The target was a bacterial acyl carrier protein with the sequence: MEIEPKIRAYIAENLLFSDDGFTYSDEASFLQEGIVDSIGVMELVNFIEREFGLAVQDHELIPDNLDSVAQIAAYVRRKKAA

The starting binder was an antibody Fv: VH: DVQLQESGPSLVKPSQTLSLTCSVTGDSINSRFWSWIRKFPGNRLEYMGYVIGGMYVFYNPSLKSRISITRDTSKNQYYLDLNSVTTEDTATYYCANLAYDYWGQGTLVTVSA VL: DIVLTQSPATLSVTPGNSVSLSCRASQSVIRRVHWYQQKSHESPRLLIKYASTLNSGIPSRFRGRGRGTRFRLSINSVETEDFGMYFCQQSRGNNHTFGGGTKLEIK

A model of the two together, with the target as the first chain:
């Protein structure tokens, strides 16, 4: 279960450009904290599909699945269990 | 190949609702993310909002009380509704998918009595 | 709102010369600045994302740099097709604001 570290590293490196890594809690809202924006949101979705070998369906692109590290991780676990 | 086309009225009266449609043709992979951007006279651009998957919506806070961005999956269309327009809303309106740099041609909407 | 101030408002250049366009943010946007080109009667075109990443299909004579509050777009050896409007946009704040634009025109 190495899901959360991969998501944190991707975001820190590709969206935040942070030398200190991912410094938010895993429950922090991407929209409220400005972690994800209009340019980077689909890059994050593409990363999830590529890294975890799954297809994100259009109806699954909702805040409950995608607005935090914890929510993405839970979403990925559900998709892999199905 | 993806094509975006804006449609709707070119003239709207003050206090009415401006309603525009973005029709998308081509590869369905690009139906996931759509945004609306407008360009005012004098070349000022404003980001209005976006929708992801029809359910995850962001609105520019300056427009939040007046704007609605929705979709109809059966028609592969995205909609912009802007309520209570004034002459200050006169602009060229673009639909766009910024992740892949796809833009419609833009449609000029004039708000005039 | 985070205000982006672009300078100069107009820049006249002879093709073949190089130019640098400035975008200054009223508060730090880290690297969340993007550059767009819009030629007359055309839709905008994304050039640079996240301060320095060249978008697919954009010629390498375009280069972005900056971090925090100060950002620049450079065009090495301007070509006649490069004339038009250039806008910076930030995506750190809740309102993803644009700068007022720089018009690049032939000298």
């Amino acid at each position: 279960m190495e899901i959360e570290p991969k998501i944190r590293a991707y975001i820190a490196e590709n969206l935040l450009f942070s030398d200190d890594g991912f410094t938010y809690s895993d429950e922090a809202s991407f929209l409220q904290e400005g972690i994800v924006d209009s340019i980077g949101v689909m890059e994050l979705v593409n990363f999830i599909e590529r890294e975890f070998g799954l297809a994100v369906q259009d109806h699954e692109l909702i805040p409950d699945n995608l607005d935090s590290v914890a929510q993405i991780a839970a979403y990925v676990r559900r998709k892999k269990a199905a | 190949d993806v094509q975006l086309q804006e449609s709707g009225p070119s003239l709207v009266k003050p206090s009415q609702t401006l309603s525009l449609t973005c029709s998308v043709t081509g590869d369905s992979i690009n139906s996931r993310f759509w945004s609306w951007i407008r360009k005012f006279p004098g070349n000022r651009l404003e980001y209005m909002g976006y929708v992801i998957g029809g359910m995850y919506v962001f609105y520019n806070p300056s427009l939040k009380s007046r704007i609605s961005i929705t979709r109809d999956t059966s028609k592969n269309q995205y909609y912009l509704d802007l309520n209570s327009v004034t002459t200050e809303d006169t602009a060229t309106y673009y639909c766009a998918n910024l992740a892949y740099d796809y833009w419609g041609q833009g449609t000029l909407v004039t708000v005039s009595a | 709102d985070i205000v982006l101030t672009q300078s100069p408002a107009t820049l006249s250049v002879t093709p073949g010369n190089s130019v640098s366009l400035s975008c200054r943010a009223s508060q730090s946007v880290i690297r969340r600045v993007h550059w767009y080109q819009q030629k007359s009667h055309e839709s905008p075109r994304l050039l640079i994302k996240y301060a320095s990443t060249l978008n697919s299909g954009i010629p390498s004579r375009f280069r972005g740099r900056g971090r925090g509050t100060r950002f620049r777009l450079s065009i090495n050896s301007v070509e006649t097709e490069d004339f038009g409007m250039y806008f910076c946009q930030q995506s750190r704040g809740n309102n993803h604001t644009f700068g007022g634009g720089t018009k690049l025109e032939i000298k």

The site centred on target Asp37 and Ser38, with hydrophobic surface on either side. The light chain covered Phe17 and Ile39 and hydrogen-bonded to Asp37, while the heavy chain lay against Leu31, Val41, Met42 and Leu61 to Pro63. Binder residues are prefixed H: or L: and numbered sequentially along each chain; target residues have no prefix. All structures and outcomes were computed, through prediction of each complex and assessment of its interface, rather than measured.

The first candidate, H:R32Y, H:Y50S, L:Y50D and L:N94I, underperformed the starting design in silico. No reliable binding pose emerged. The mutations removed the salt bridge from H:Arg32 to Glu49 and replaced L:Tyr50, a hydrogen-bond partner of Asp37, with a carboxylate that may have repelled it.

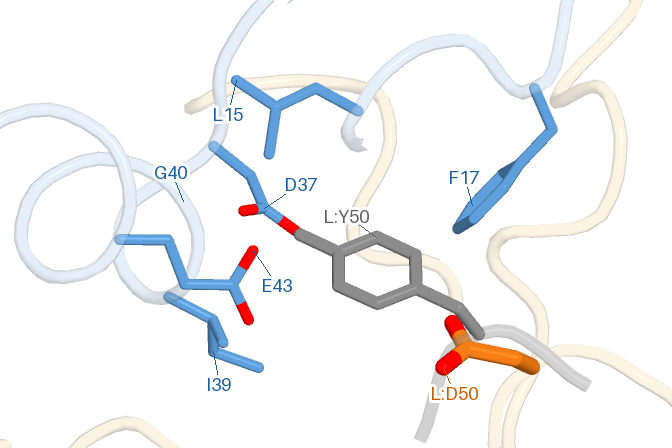
L:Y50D beside target Phe17, Asp37 and Ile39, with the old side chain gray, the new one orange and target residues blue. Throughout, dashed lines are the polar contacts of just the one model drawn; the text follows the consensus of the predictions, so the two can differ.

With H:S31W, H:Y50Q, H:G53R and H:Y56W, predicted affinity fell. H:Tyr56 had rested on Leu31, Ile62 and Pro63 and hydrogen-bonded to Asp67, while H:Gly53 grazed Asp58 and Leu61. Larger side chains may have crowded this surface, although the model was too uncertain to show it.

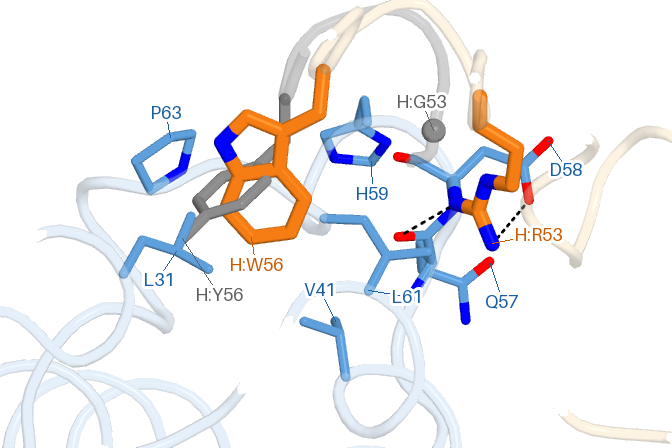
H:Y56W and H:G53R with target Leu31, Asp58, Leu61 and Pro63.

The combination of H:F58L, L:I30N, L:R31K and L:G93T outperformed the starting design in silico and became the current lead. H:Leu58 packed against Leu31, where phenylalanine had made no stable contact, and L:Lys31 preserved the contact with Phe17. Elsewhere, L:Tyr50 gained Leu15, while H:Met55 lost Ile62 and L:Arg32 stopped packing on Ile35. The hydrophobic pairing of leucines plausibly helped, but its effect was not isolated.

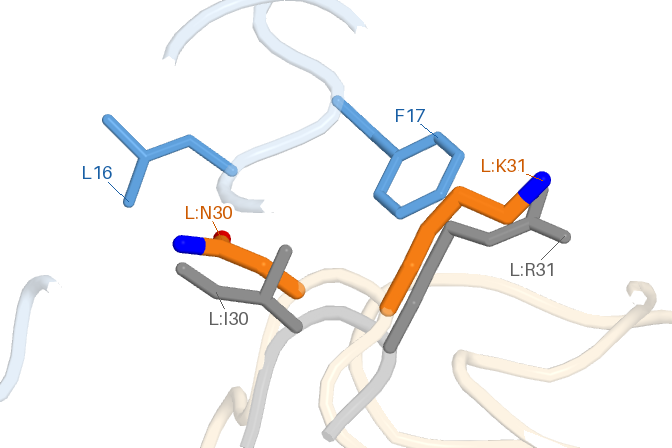
L:R31K and L:I30N near target Leu16 and Phe17.

Adding H:S31N and H:I52M lowered predicted affinity. H:Asn31 packed against Asp58, which serine had only brushed, H:Met52 reached Pro63, and H:Leu98 settled against Ser38. These added contacts did not explain the decline.

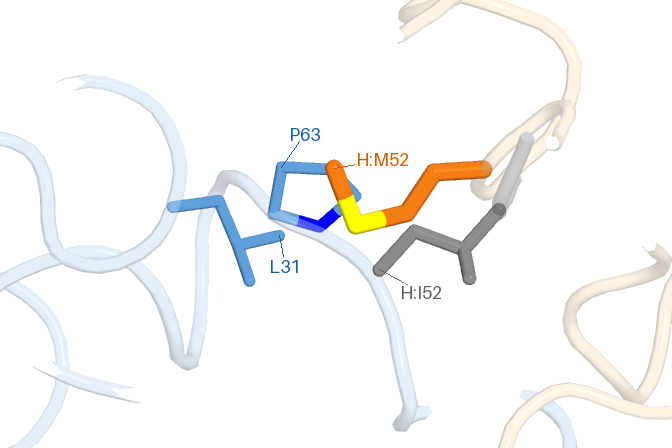
H:I52M with target Leu31 and Pro63.

A candidate carrying H:G54P and L:N30G underperformed the current lead in silico by a wide margin. It could not be placed reliably, yet H:Gly54 had made no steady contact and L:Asn30 had only grazed Leu16. The contacts offered no explanation, though both mutations could have altered loop flexibility.

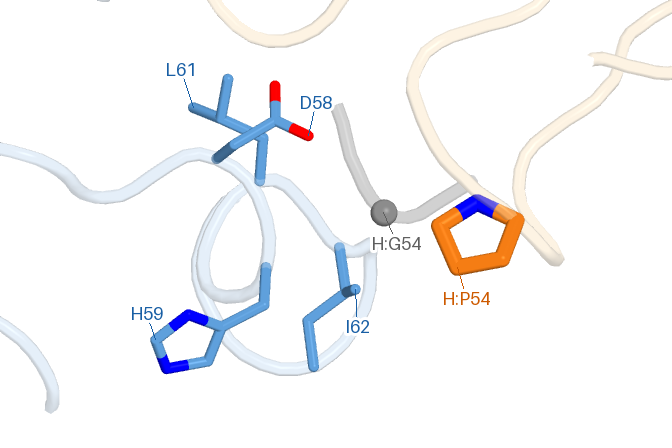
H:G54P beside target Asp58, His59, Leu61 and Ile62.

When L:N30L was paired with L:S91R, predicted affinity fell sharply. The small L:Ser91 had sat against Asp37 and hydrogen-bonded to it. Arginine offered a complementary charge but may have been too large for that space; no dependable pose was available to confirm this.

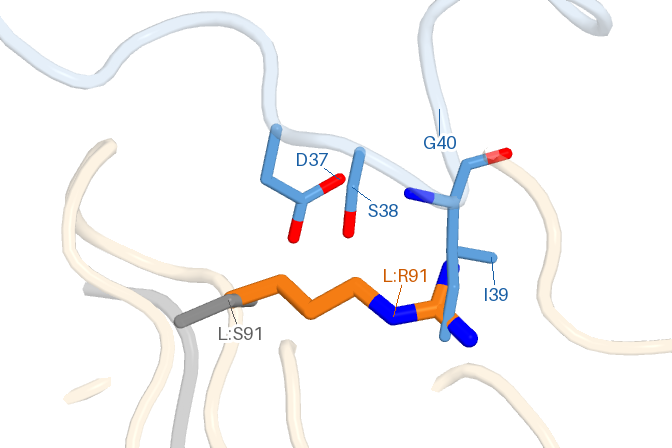
L:S91R with target Asp37 to Gly40.

L:R32S and L:Y50I together caused a steep fall in predicted affinity. L:Arg32 had formed a salt bridge with Asp37 and hydrogen bonds to the backbone of Leu15, Gly34 and Ile35, while L:Tyr50 had bonded to Asp37 and the Gly40 backbone. A short serine and a nonpolar isoleucine probably could not sustain this network, and the pose became uncertain.

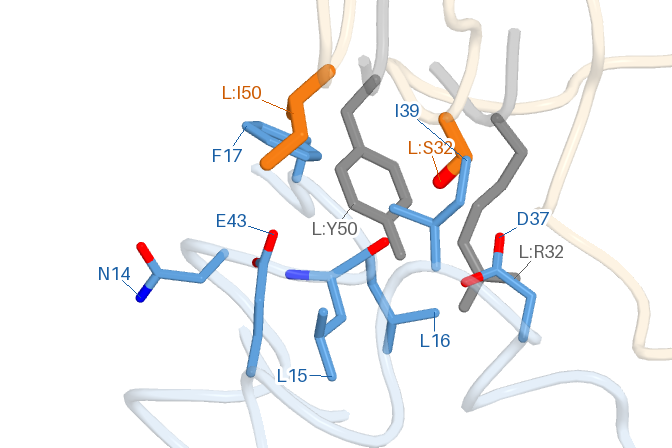
L:Y50I and L:R32S near target Leu15, Phe17, Asp37 and Ile39.

The set H:R32Y, H:Y50I, H:G54E and L:R32P underperformed severely in silico, giving no well-defined complex. The three heavy-chain positions had little contact in the current lead. The likelier cause was therefore the loss of L:Arg32, since proline could supply neither its charge nor its hydrogen-bond donors.

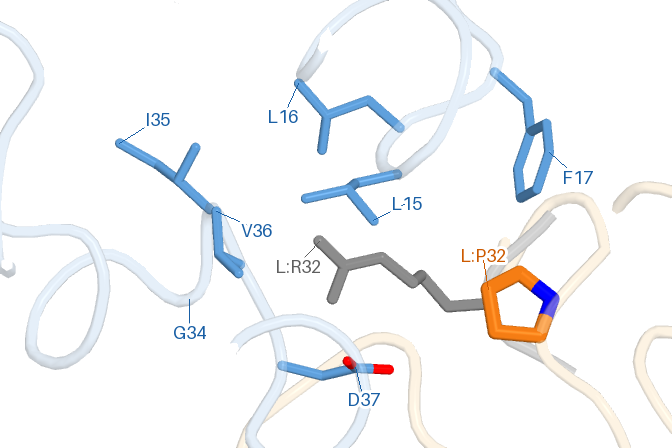
L:R32P with target Leu15, Gly34, Ile35 and Asp37.

Two histidine mutations, L:K49H and L:T53H, lowered predicted affinity greatly and left the pose unresolved. L:Thr53 had no stable contact, but the framework residue L:Lys49 had lain against Ile39 and paired with Glu43. Histidine, shorter and mostly neutral, was presumably a poor substitute there.

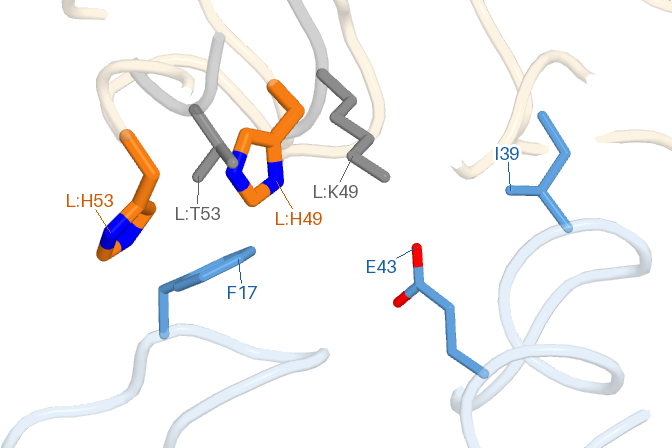
L:K49H and L:T53H beside target Phe17, Ile39 and Glu43.

Combining H:I52W, H:L98H, L:Y50S and L:S91L gave a candidate that underperformed heavily in silico. The heavy-chain residues had scarcely engaged the target, whereas both light-chain residues had hydrogen-bonded to Asp37. Losing the tyrosine ring while enlarging L:Ser91 may explain why no reliable pose formed.

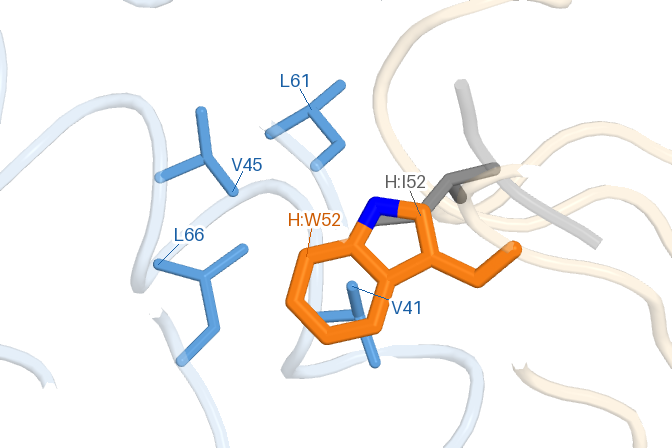
H:I52W with target Val41, Val45, Leu61 and Leu66.

With H:F33V and H:Y56F, predicted affinity rose, and both mutations were carried forward. H:Val33 packed against Val41 and Met42, where the current lead's phenylalanine had only brushed Ser38. H:Phe56 gave up the hydrogen bond to Asp67 but added Ile62 and Leu66 to its contacts, and H:Met55 regained Ile62. Better hydrophobic packing appeared to outweigh the lost bond.

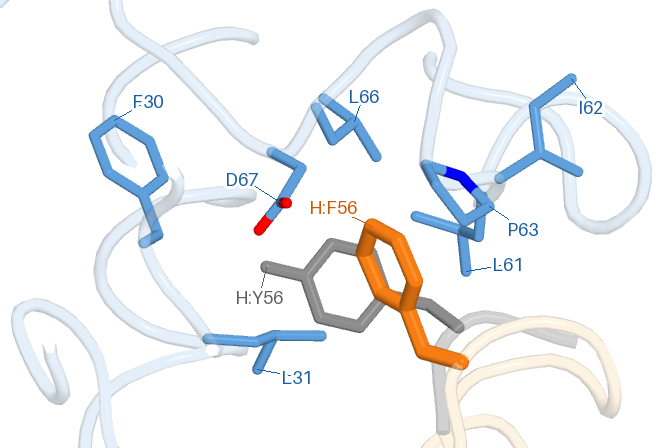
H:Y56F among target Leu31, Ile62, Pro63, Leu66 and Asp67.

H:R32N, H:Y50F, H:A99H and L:N94W produced a large fall in predicted affinity. H:Arg32 and H:Ala99 had both touched Met42, H:Tyr50 had rested on Ser38, and L:Asn94 had skimmed Leu31, Gln32 and Gly34. Lost reach or added bulk could have been responsible, but the uncertain model did not distinguish them.

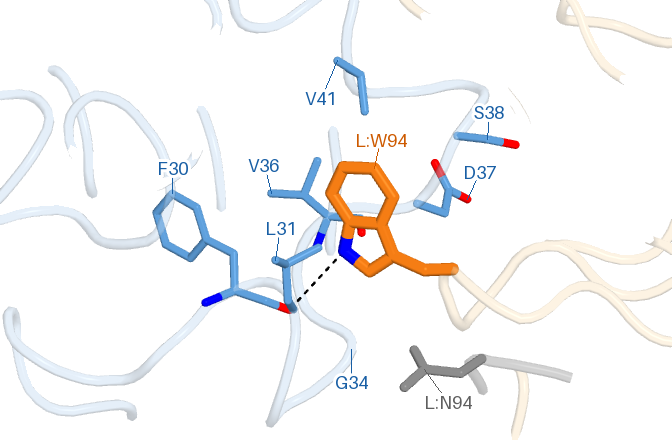
L:N94W near target Leu31, Gly34 and Val36.

The pair L:S91K and L:N94T markedly underperformed the current lead in silico, without a credible pose. Like arginine and leucine before it, lysine put a large side chain where serine had fitted against Asp37, again suggesting that space mattered more than charge.

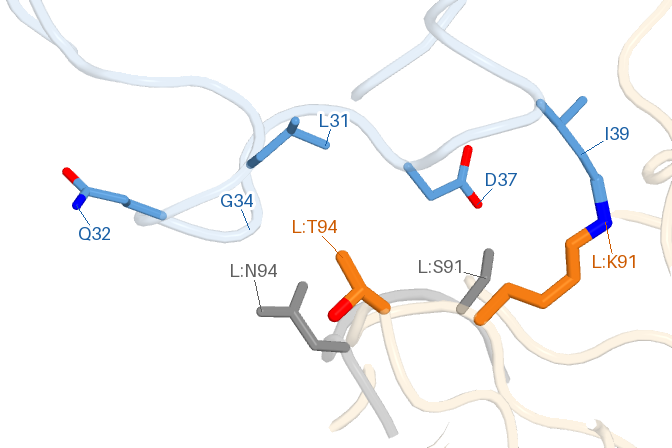
L:S91K and L:N94T with target Leu31, Gly34 and Asp37.

After H:F56V, L:K31M, L:S91N and L:R92E, predicted affinity dropped steeply. Valine probably could not span the patch under H:Phe56, and glutamate reversed the charge of L:Arg92, which had bonded to the Glu33 backbone. Contacts with Phe17 and Asp37 were also at risk, and with no trustworthy pose the cause remained open.

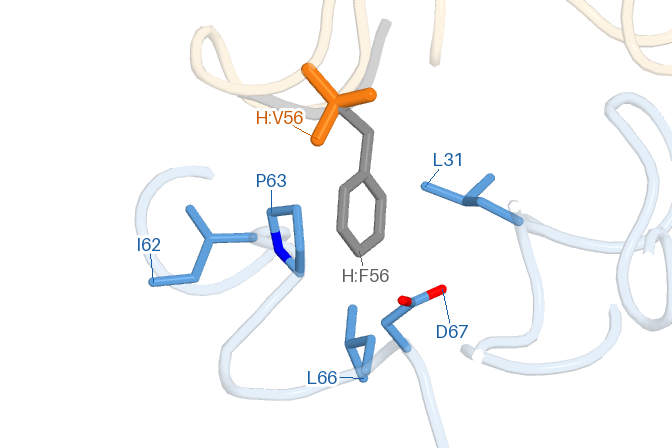
H:F56V with target Leu31, Ile62, Pro63 and Leu66.

The candidate with H:G54P, H:L98I, H:A99E and L:S91A far outperformed the current lead in silico and replaced it. H:Pro54 packed against His59 and Ile62, where glycine had made no steady contact, so the earlier poor result with proline did not rule it out. L:Ala91 stayed against Asp37 without serine's hydrogen bond, and H:Ile98 merely grazed Ser38. H:Tyr50 gained a bond to the Val36 backbone and packing on Asp37 and Val41. The gains apparently outweighed two possible costs: H:Glu99 traded Met42 for Ile39 and approached the like-charged Glu43, and L:Arg32 lost its salt bridge to Asp37.

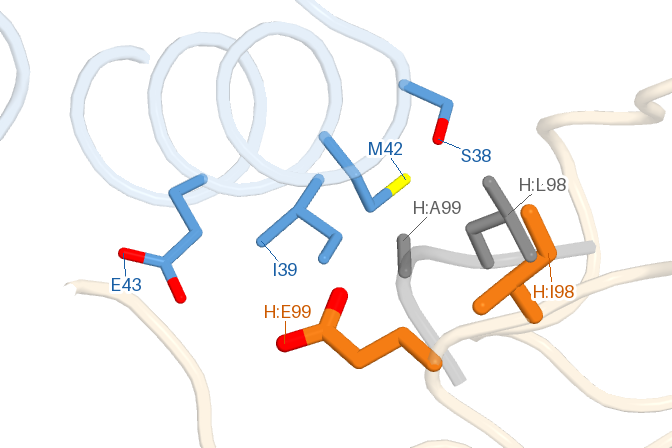
H:A99E and H:L98I beside target Ser38, Ile39, Met42 and Glu43.

Introducing H:S31G and L:T53Q raised predicted affinity, and both were retained. Neither original residue had held a steady contact. The H:Gly31 backbone now hydrogen-bonded to Asp58, H:Asn30 packed against the same residue, and L:Gln53 lightly touched Phe17 and Glu43. Glycine may have let the loop settle toward Asp58, although H:Arg32 lost its contacts with Met42, Glu49 and Val56.

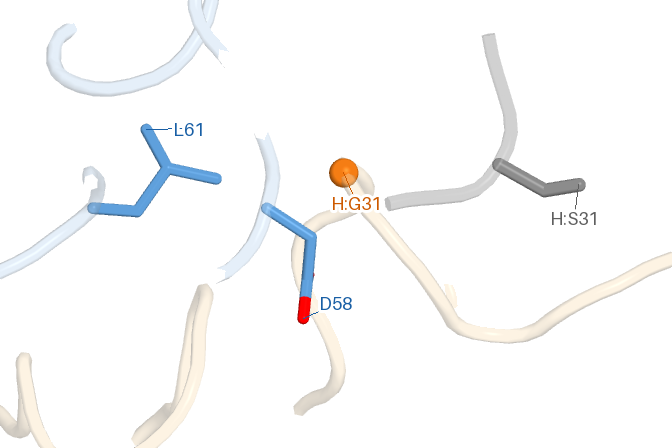
H:S31G with target Asp58 and Leu61.

This candidate was the best overall, with predicted affinity far above that of the starting design: VH: DVQLQESGPSLVKPSQTLSLTCSVTGDSINGRVWSWIRKFPGNRLEYMGYVIGPMFVLYNPSLKSRISITRDTSKNQYYLDLNSVTTEDTATYYCANIEYDYWGQGTLVTVSA VL: DIVLTQSPATLSVTPGNSVSLSCRASQSVNKRVHWYQQKSHESPRLLIKYASQLNSGIPSRFRGRGRGTRFRLSINSVETEDFGMYFCQQARTNNHTFGGGTKLEIK

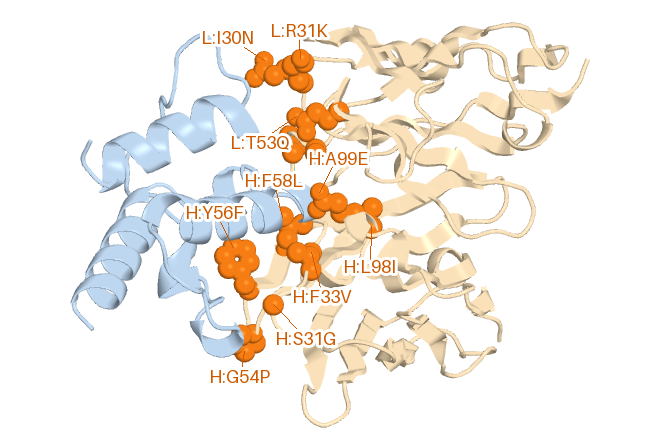
The final complex, with the target pale blue, the binder pale orange and side chains that differ from the start as orange spheres.

Overall, the predictions favored a binder that surrounded Asp37 and covered the hydrophobic surface on both sides. In the light chain, this meant hydrogen-bonding rings at L:Tyr50 and L:His34 for Asp37, a long donor at L:Arg32 for the target backbone, L:Lys31 and L:Lys49 along Phe17 and Ile39, and a small alanine or serine at L:91. In the heavy chain, it meant nonpolar H:Val33, H:Ile52, H:Pro54, H:Met55, H:Phe56 and H:Leu58 over the patch around Leu31, Val41 and Ile62, with H:Tyr50 bonding to the Val36 backbone and H:Gly31 and H:Arg71 engaging Asp58. Because mutations always came in groups, these preferences remained inferences. The predictions most consistently disfavored candidates that enlarged L:91 or replaced L:Arg32, L:Tyr50 or H:Tyr50.